# Interface edits in a minibinder against a DUF5348 domain-containing protein

The target was a DUF5348 domain-containing protein.

Target sequence: MYAELAKNEQGRYALPNGEYFTADDDIEALIKDQWIKTTVHHNNDDYYLVGFADIPMEGLIAKYPNVV

Starting binder sequence: QNQQIRQTQQQISSLEQLLRVLTRQYNDYANAGDTAGAAETRRQILRVLARMNELEARLRRLQRRAREASGGRRPRRRRQQQ

Computed backbone of the complex, before any changes:
């Protein structure tokens, strides 16, 4: 599933199908024209990508690896 | 080995590379202040995302059909006509 991430009403970043990312979830996102595999973490204020905490998750193009 | 599955996977991979190019192009237009170029590039990105999701749905269907086919053949259904 490929989409732009958007924060939902509960403050989680979600895909259009209603699935959302939580802490320790794997994610692949397109950051500065590179597909980057990383992990979603939470810092008591917002979710962020490990190694890219200075980049907002809102509007990033992502794919989730789970197709179960 | 299902050739349609491989072809679909290759199409997705090619579009992932196209997204990298389009995202760089978008940033270049935005940095240059070319709002028309940026807007056109964003439309292209959205079309590519839609296509990738169609291909991913097709891939899931193909993989399910391949699994079902390998589970054995059933007698031919009674479809009399062409």
């Amino acid at each position: 599933m490929y989409a732009e991430l958007a924060k939902n009403e509960q403050g989680r970043y979600a895909l259009p199908n209603g699935e959302y990312f939580t802490a320790d979830d794997d994610i692949e996102a397109l950051i500065k024209d590179q597909w980057i595999k990383t992990t979603v973490h939470h810092n008591n204020d917002d979710y962020y990508l490990v190694g890219f905490a200075d980049i907002p998750m809102e509007g990033l193009i992502a794919k989730y690896p789970n197709v179960v | 080995q299902n050739q349609q599955i491989r072809q679909t996977q290759q199409q997705i991979s090619s579009l992932e590379q196209l997204l990298r190019v389009l995202t760089r192009q978008y940033n270049d237009y935005a940095n240059a202040g070319d709002t028309a170029g940026a807007a056109e590039t964003r439309r292209q990105i959205l079309r590519v995302l839609a296509r990738m999701n169609e291909l991913e749905a097709r891939l899931r269907r193909l993989q399910r059909r391949a699994r079902e086919a390998s589970g054995g053949r059933r007698p031919r259904r009674r479809r009399q006509q062409q």

All structures were generated by modelling, and the effects on binding were predicted from those interfaces rather than measured.

## Trial 1: R24H

The first edit evaluated was R24H, and the variant was predicted to bind about as tightly as the starting design. Arg24, on the binder's first helix, had packed against target Asp33 and formed a salt bridge with it, whereas His24 only grazed that residue. The salt bridge therefore appeared dispensable. The starting design remained the parent sequence, meaning the best design so far and the basis for the next trial.

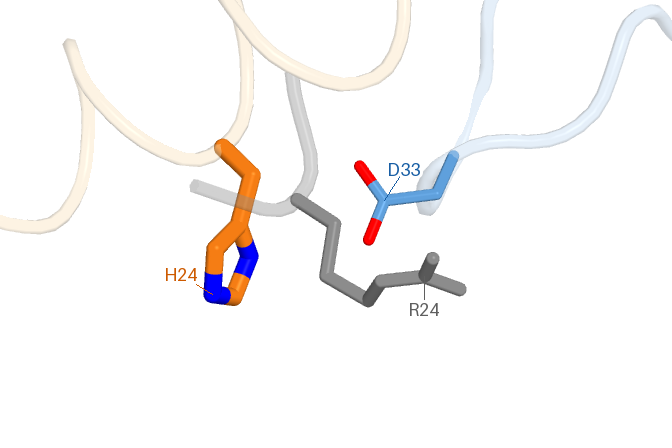
R24H beside target Asp33, with the old side chain in gray, the new one in orange and the target residue in blue. Throughout, dashed lines are the polar contacts of just the one model drawn; the text follows the consensus of the predictions, so the two can differ.

## Trial 2: R20D

For R20D, the predicted outcome was a loss of affinity. Arg20, on the binder's first helix, had rested against target Asp33 and hydrogen-bonded to its backbone. The variant could not be placed reliably, but a short, negatively charged aspartate would probably lose that bond and repel Asp33. The edit was discarded.

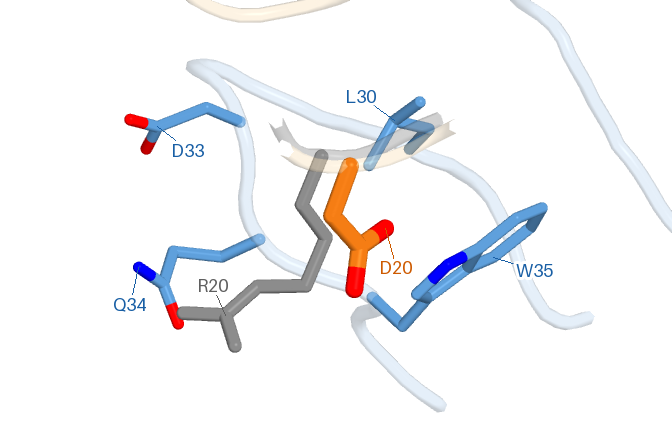
R20D overlaid on the parent pose, with target Leu30, Asp33, Gln34 and Trp35.

## Trial 3: E56R

E56R gave a worse predicted binder. Glu56, on the binder's second helix, had hydrogen-bonded to the backbone of target Met1 and packed against target Tyr2. No dependable pose emerged with arginine, whose greater length and opposite charge may have been unsuitable beside the target's amino terminus. Glu56 was retained.

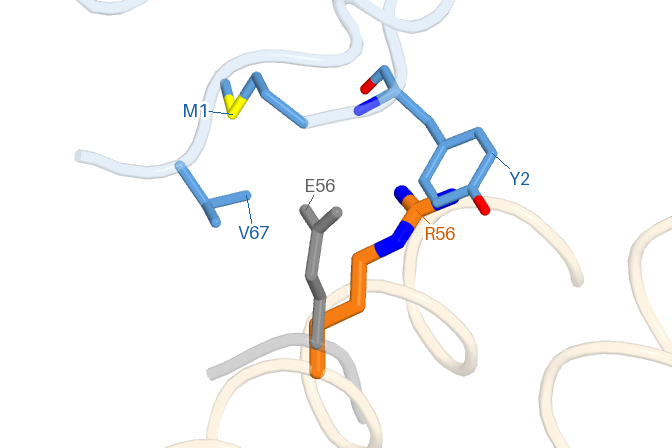
E56R overlaid on the parent pose, with target Met1, Tyr2 and Val67.

## Trial 4: T23A

With T23A in place, the binder was predicted to hold the target much as before. Both threonine and alanine at this first-helix position touched target Leu30, although the pose shifted. This suggested that the threonine hydroxyl contributed little to a largely nonpolar contact. The parent sequence was unchanged.

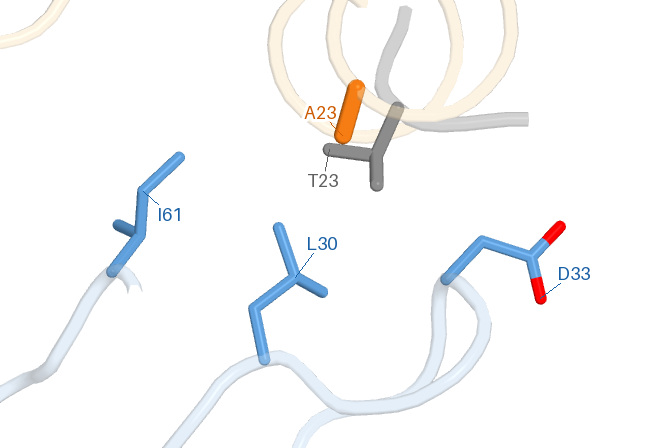
T23A with target Leu30, Asp33 and Ile61.

## Trial 5: L49A

When L49A was introduced, the predicted affinity fell. Leu49, on the binder's second helix, had packed against Ile61 in a target strand. The variant's placement was uncertain, but trimming leucine to a methyl group probably left a gap between hydrophobic surfaces. Leu49 was kept.

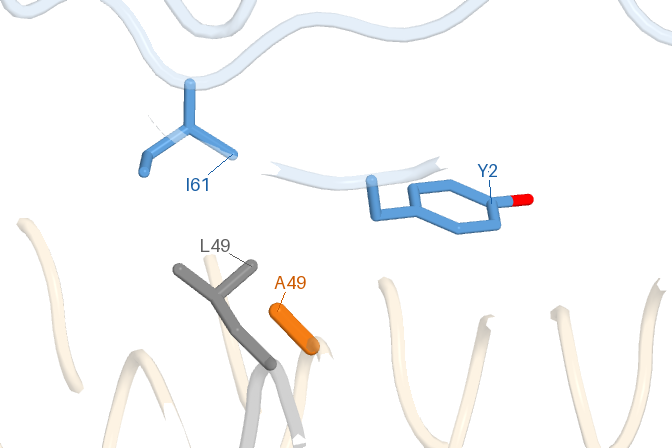
L49A with target Tyr2 and Ile61.

## Trial 6: L18R

The L18R variant was expected to bind about as tightly as the parent sequence. Neither side chain at this first-helix position made a lasting contact with the target, which probably explained why a new charge was tolerated. Binder Glu16 lost its packing against target Tyr2 at no evident cost. The edit was not carried forward.

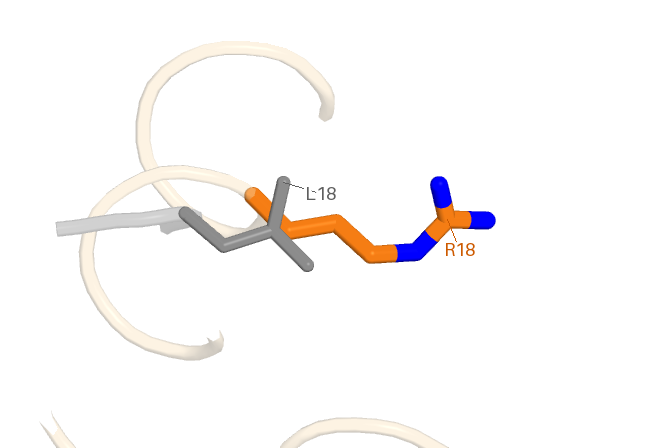
L18R, with no target residue near enough to be drawn.

## Trial 7: L19K

The edit under evaluation was L19K, and it yielded a looser predicted binder than the parent sequence. Leu19, on the binder's first helix, had lain against target Trp35. Lysine gave no reliable binding geometry, plausibly because burying a charge at this hydrophobic contact was costly. Leu19 stayed.

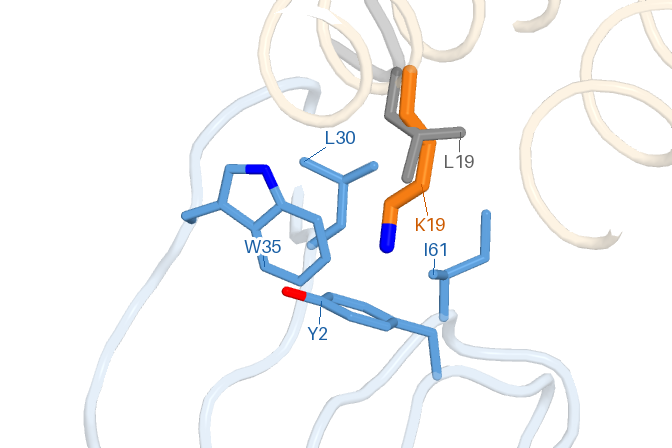
L19K overlaid on the parent pose, with target Tyr2, Leu30, Trp35 and Ile61.

## Trial 8: E16M and N53Y

For E16M together with N53Y, the prediction was a loss of affinity. Glu16, on the binder's first helix, had hydrogen-bonded to target Tyr2, packed against Tyr2 and Trp35, and formed a salt bridge with target Lys63. Asn53, on the second helix, had packed against target Tyr2 and hydrogen-bonded to its backbone. The variant's contacts could not be established, and the loss could not be assigned to either edit alone. Both were discarded.

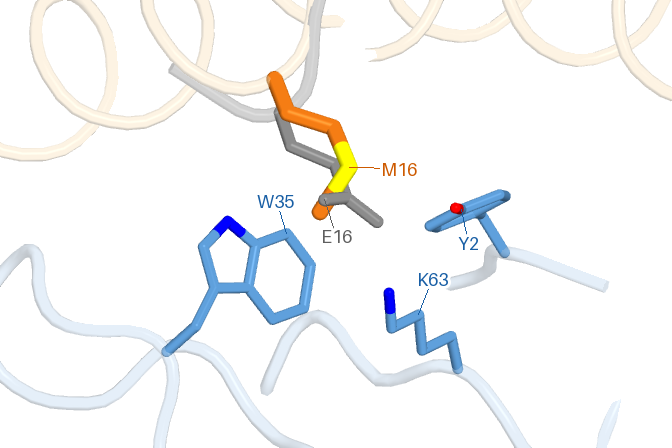
E16M overlaid on the parent pose, with target Tyr2, Trp35 and Lys63.

## Trial 9: L46Y and N53V

L46Y with N53V made a worse binder in the prediction. On the binder's second helix, Leu46 had only brushed target Glu4, while Asn53 had bonded to the backbone of target Tyr2. A valine side chain cannot form that hydrogen bond, but the added bulk of Tyr46 might also have interfered, and no trustworthy pose was obtained. Neither edit was kept.

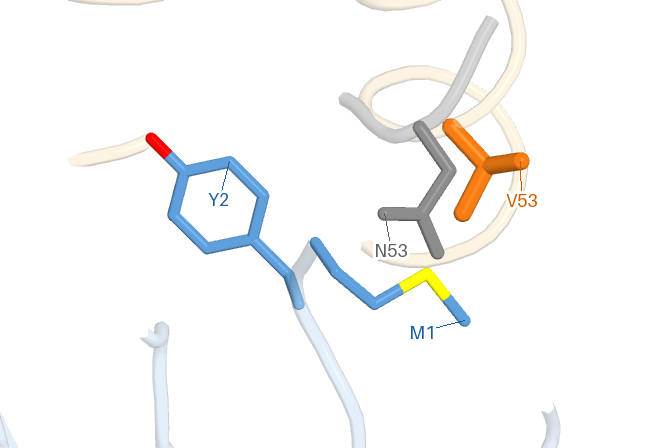
N53V overlaid on the parent pose, with target Met1 and Tyr2.

## Trial 10: E16N

Once E16N was made, the modelled binding remained much as before. Binder Asn16 gave up the contacts with target Tyr2 and Lys63, but still packed against target Trp35 and now hydrogen-bonded to it. Elsewhere, binder Leu19 gained packing against target Leu30, and binder Arg24 lost its packing against target Asp33. The even result suggested that position 16 did not need a negative charge. The parent sequence was retained.

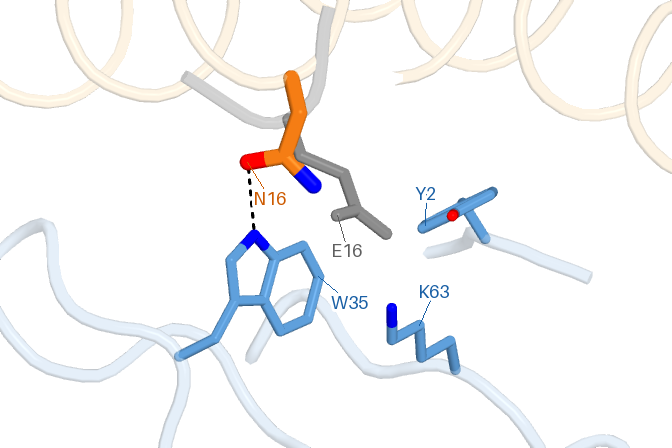
E16N with target Tyr2, Trp35 and Lys63.

## Trial 11: L19F

With L19F introduced, the computed affinity dropped. Phenylalanine preserved the hydrophobic character of binder Leu19, which had contacted target Trp35, yet the variant found no convincing pose. Taken with L19K, this implied that the site depended on size and shape as well as hydrophobicity. The edit was rejected.

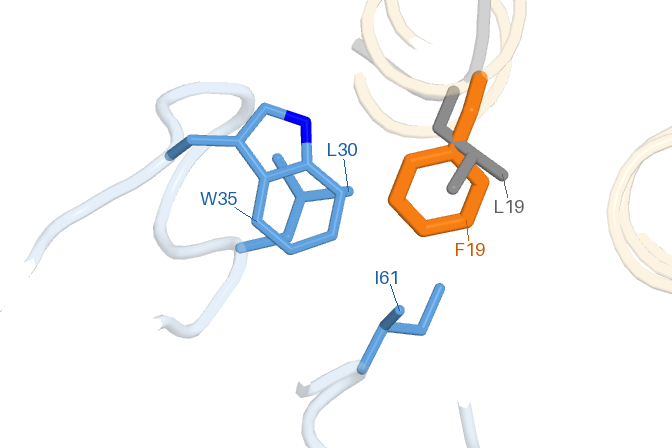
L19F overlaid on the parent pose, with target Leu30, Trp35 and Ile61.

## Trial 12: N53A

The N53A variant was expected to bind more weakly than the parent sequence. Its pose was unresolved, but alanine lacks the amide with which binder Asn53 had presumably engaged the backbone of target Tyr2. This single edit made it plausible that losing Asn53 had also contributed to the results of trials 8 and 9. Asn53 was kept.

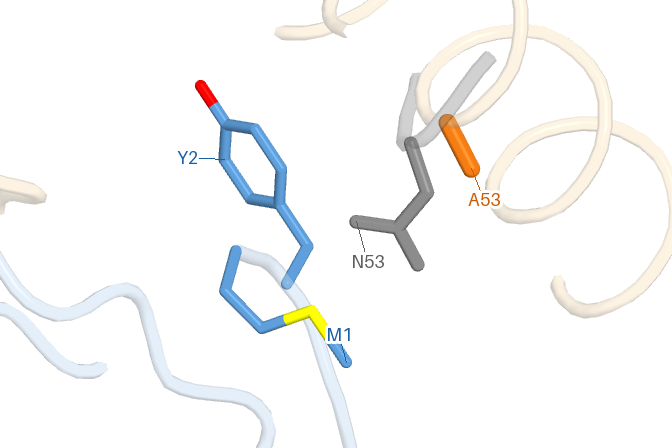
N53A overlaid on the parent pose, with target Met1 and Tyr2.

## Trial 13: R42H

R42H was evaluated next, and the resulting binder was predicted to be tighter than the parent sequence. Arg42, on the binder's second helix, had formed a salt bridge with target Glu4. His42 instead hydrogen-bonded to Glu4 and packed against it, while binder Leu49 gained contact with target Tyr2. The compact ring may have fitted better than the long, flexible arginine. R42H entered the parent sequence.

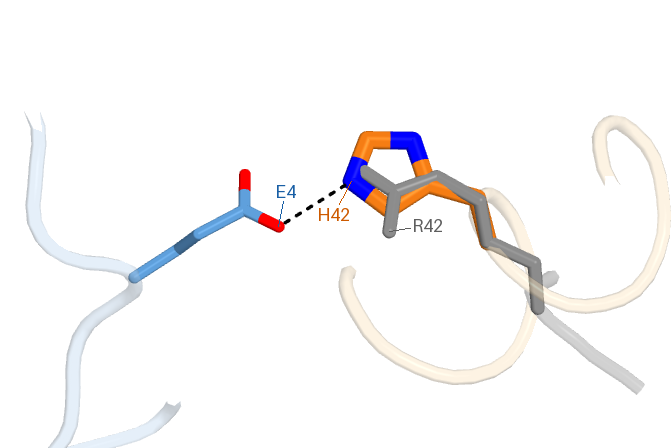
R42H with target Glu4.

## Trial 14: M52R

For M52R, the predicted outcome was a large loss of affinity. Met52, on the binder's second helix, had packed against target Tyr2. The variant could not be positioned with confidence, and a likely reason was that a bulky charged group fitted poorly where a pliable nonpolar chain had met the tyrosine. Met52 was retained.

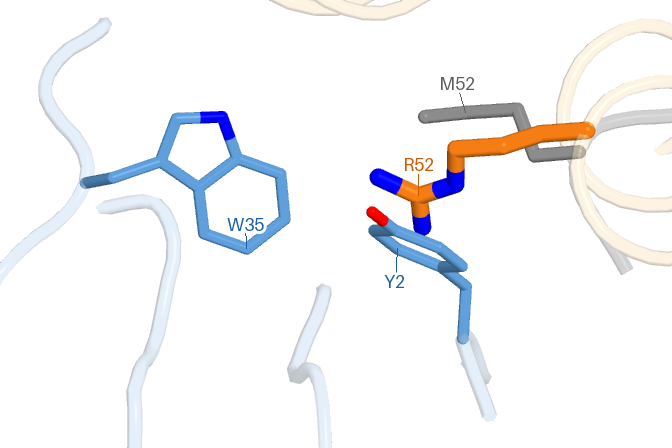
M52R overlaid on the parent pose, with target Tyr2 and Trp35.

## Trial 15: T23V and N27R

T23V with N27R gave a better predicted binder. On the binder's first helix, Val23 kept the contact with target Leu30, and neither Asn27 nor Arg27 touched the target consistently. Binder Arg20 gained packing against Leu30, while binder Leu49 lost contact with target Tyr2. Replacing a hydroxyl with a methyl may have suited Leu30, and the added positive charge may have favored target Asp33, but neither edit was tested alone. Both were carried forward.

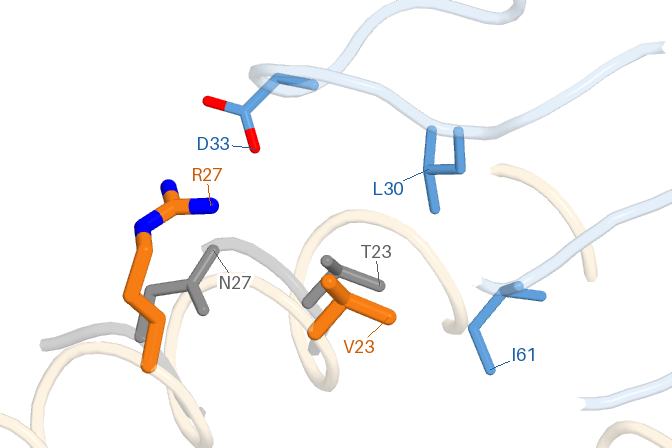
T23V and N27R with target Leu30, Asp33 and Ile61.

## Trial 16: E16K

Once E16K was made, the binder was predicted to hold the target far more tightly. Binder Glu16 had paired with target Lys63 and hydrogen-bonded to target Tyr2. Lys16 instead formed a salt bridge with target Glu28, packed against Tyr2 and Trp35, and made a backbone hydrogen bond with Trp35. Binder Arg20, Arg24 and Leu49 gained packing against target Trp35, Asp33 and Tyr2, respectively, although Leu49 lost contact with target Ala3.

Because removing the negative charge with E16N had changed little in an earlier parent sequence, the gain probably came from what lysine added: a positive charge on a chain long enough to pack along the aromatic residues and reach Glu28. The edit was adopted.

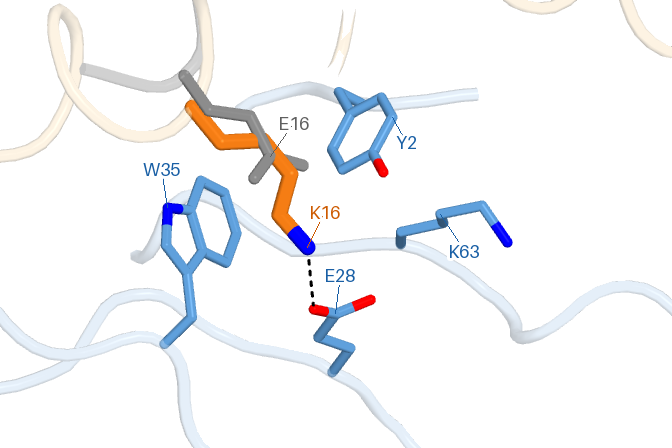
E16K with target Tyr2, Glu28, Trp35 and Lys63.

## Trial 17: R78P

With R78P introduced, the predicted affinity held about steady. Arg78, in the binder's carboxy-terminal loop, had made no persistent contact, whereas Pro78 lay against target Glu19 and Tyr64. Binder Arg79 gained a backbone-to-backbone hydrogen bond with target Tyr20 and a salt bridge with target Asp25, and binder Gln80 met target Gly18. Binder His42, however, lost its packing against target Glu4. The contacts did not readily explain the lack of benefit, and the edit was not kept.

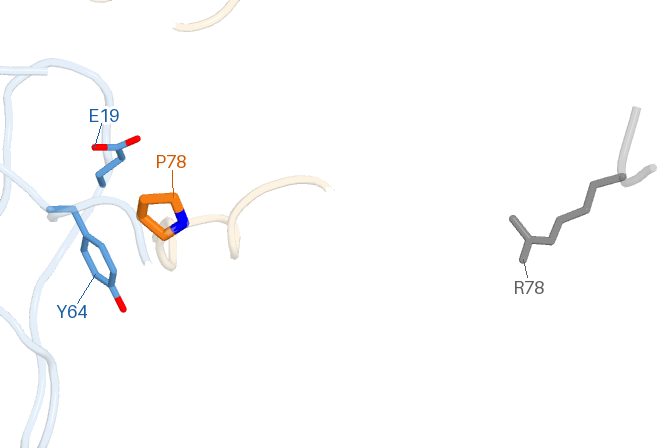
R78P with target Glu19 and Tyr64, showing the parent binder overlaid on the variant's pose.

## Trial 18: E56D

The E56D variant was expected to bind more tightly than the parent sequence. Binder Asp56 kept the packing against target Tyr2 but lost the hydrogen bond to the target Met1 backbone and the salt bridge with target Lys63, so the contacts did not account for the gain. Alongside E56R, the result was consistent with a preference for a short acidic side chain. The edit was adopted.

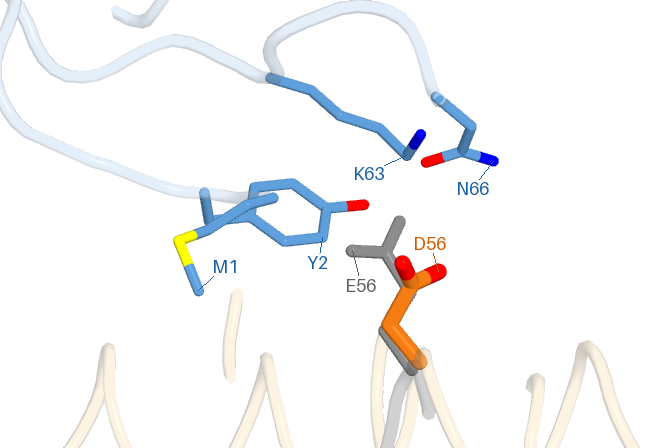
E56D with target Met1, Tyr2, Lys63 and Asn66.

## Final design and target preferences

The best design combined E16K, T23V, N27R, R42H and E56D. It was predicted to bind far better than the starting design, and its interface was modelled with confidence.

Final binder sequence: QNQQIRQTQQQISSLKQLLRVLVRQYRDYANAGDTAGAAETHRQILRVLARMNELDARLRRLQRRAREASGGRRPRRRRQQQ

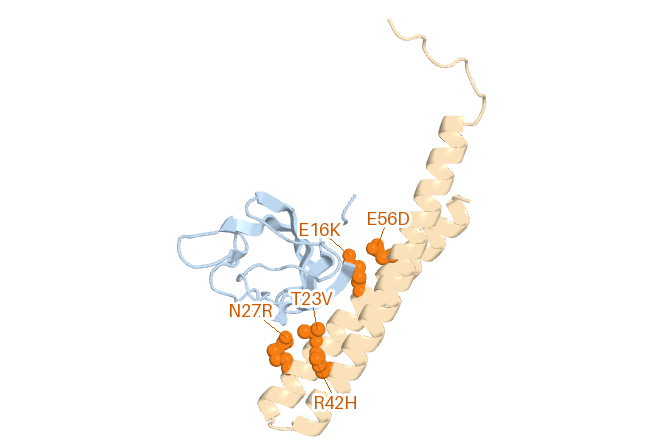
The whole final complex, with the target in pale blue, the binder in pale orange and the side chains that differ from the start as orange spheres.

The predictions favored a closely fitted nonpolar center over target Tyr2, Leu30, Trp35 and Ile61. In the final model, binder Leu19 covered Trp35 and Ile61, binder Val23 met Leu30, and binder Leu49 and Met52 lay against Tyr2.

Around that center, they favored lysine at binder position 16 to reach target Glu28, histidine at 42 for target Glu4, asparagine at 53 for the target Tyr2 backbone, and aspartate at 56. Basic side chains suited the target's Asp33 loop: binder Arg20 bonded to its backbone, while Arg24 and, in the final model, Arg27 formed salt bridges with Asp33, although Arg24 had appeared replaceable.

Edits at binder positions 18 and 78 offered no predicted benefit. The predictions argued against positive charge at 19, 52 or 56, aspartate at 20, a bulky aromatic ring at 19, and cutting back Leu49 or Asn53 to alanine.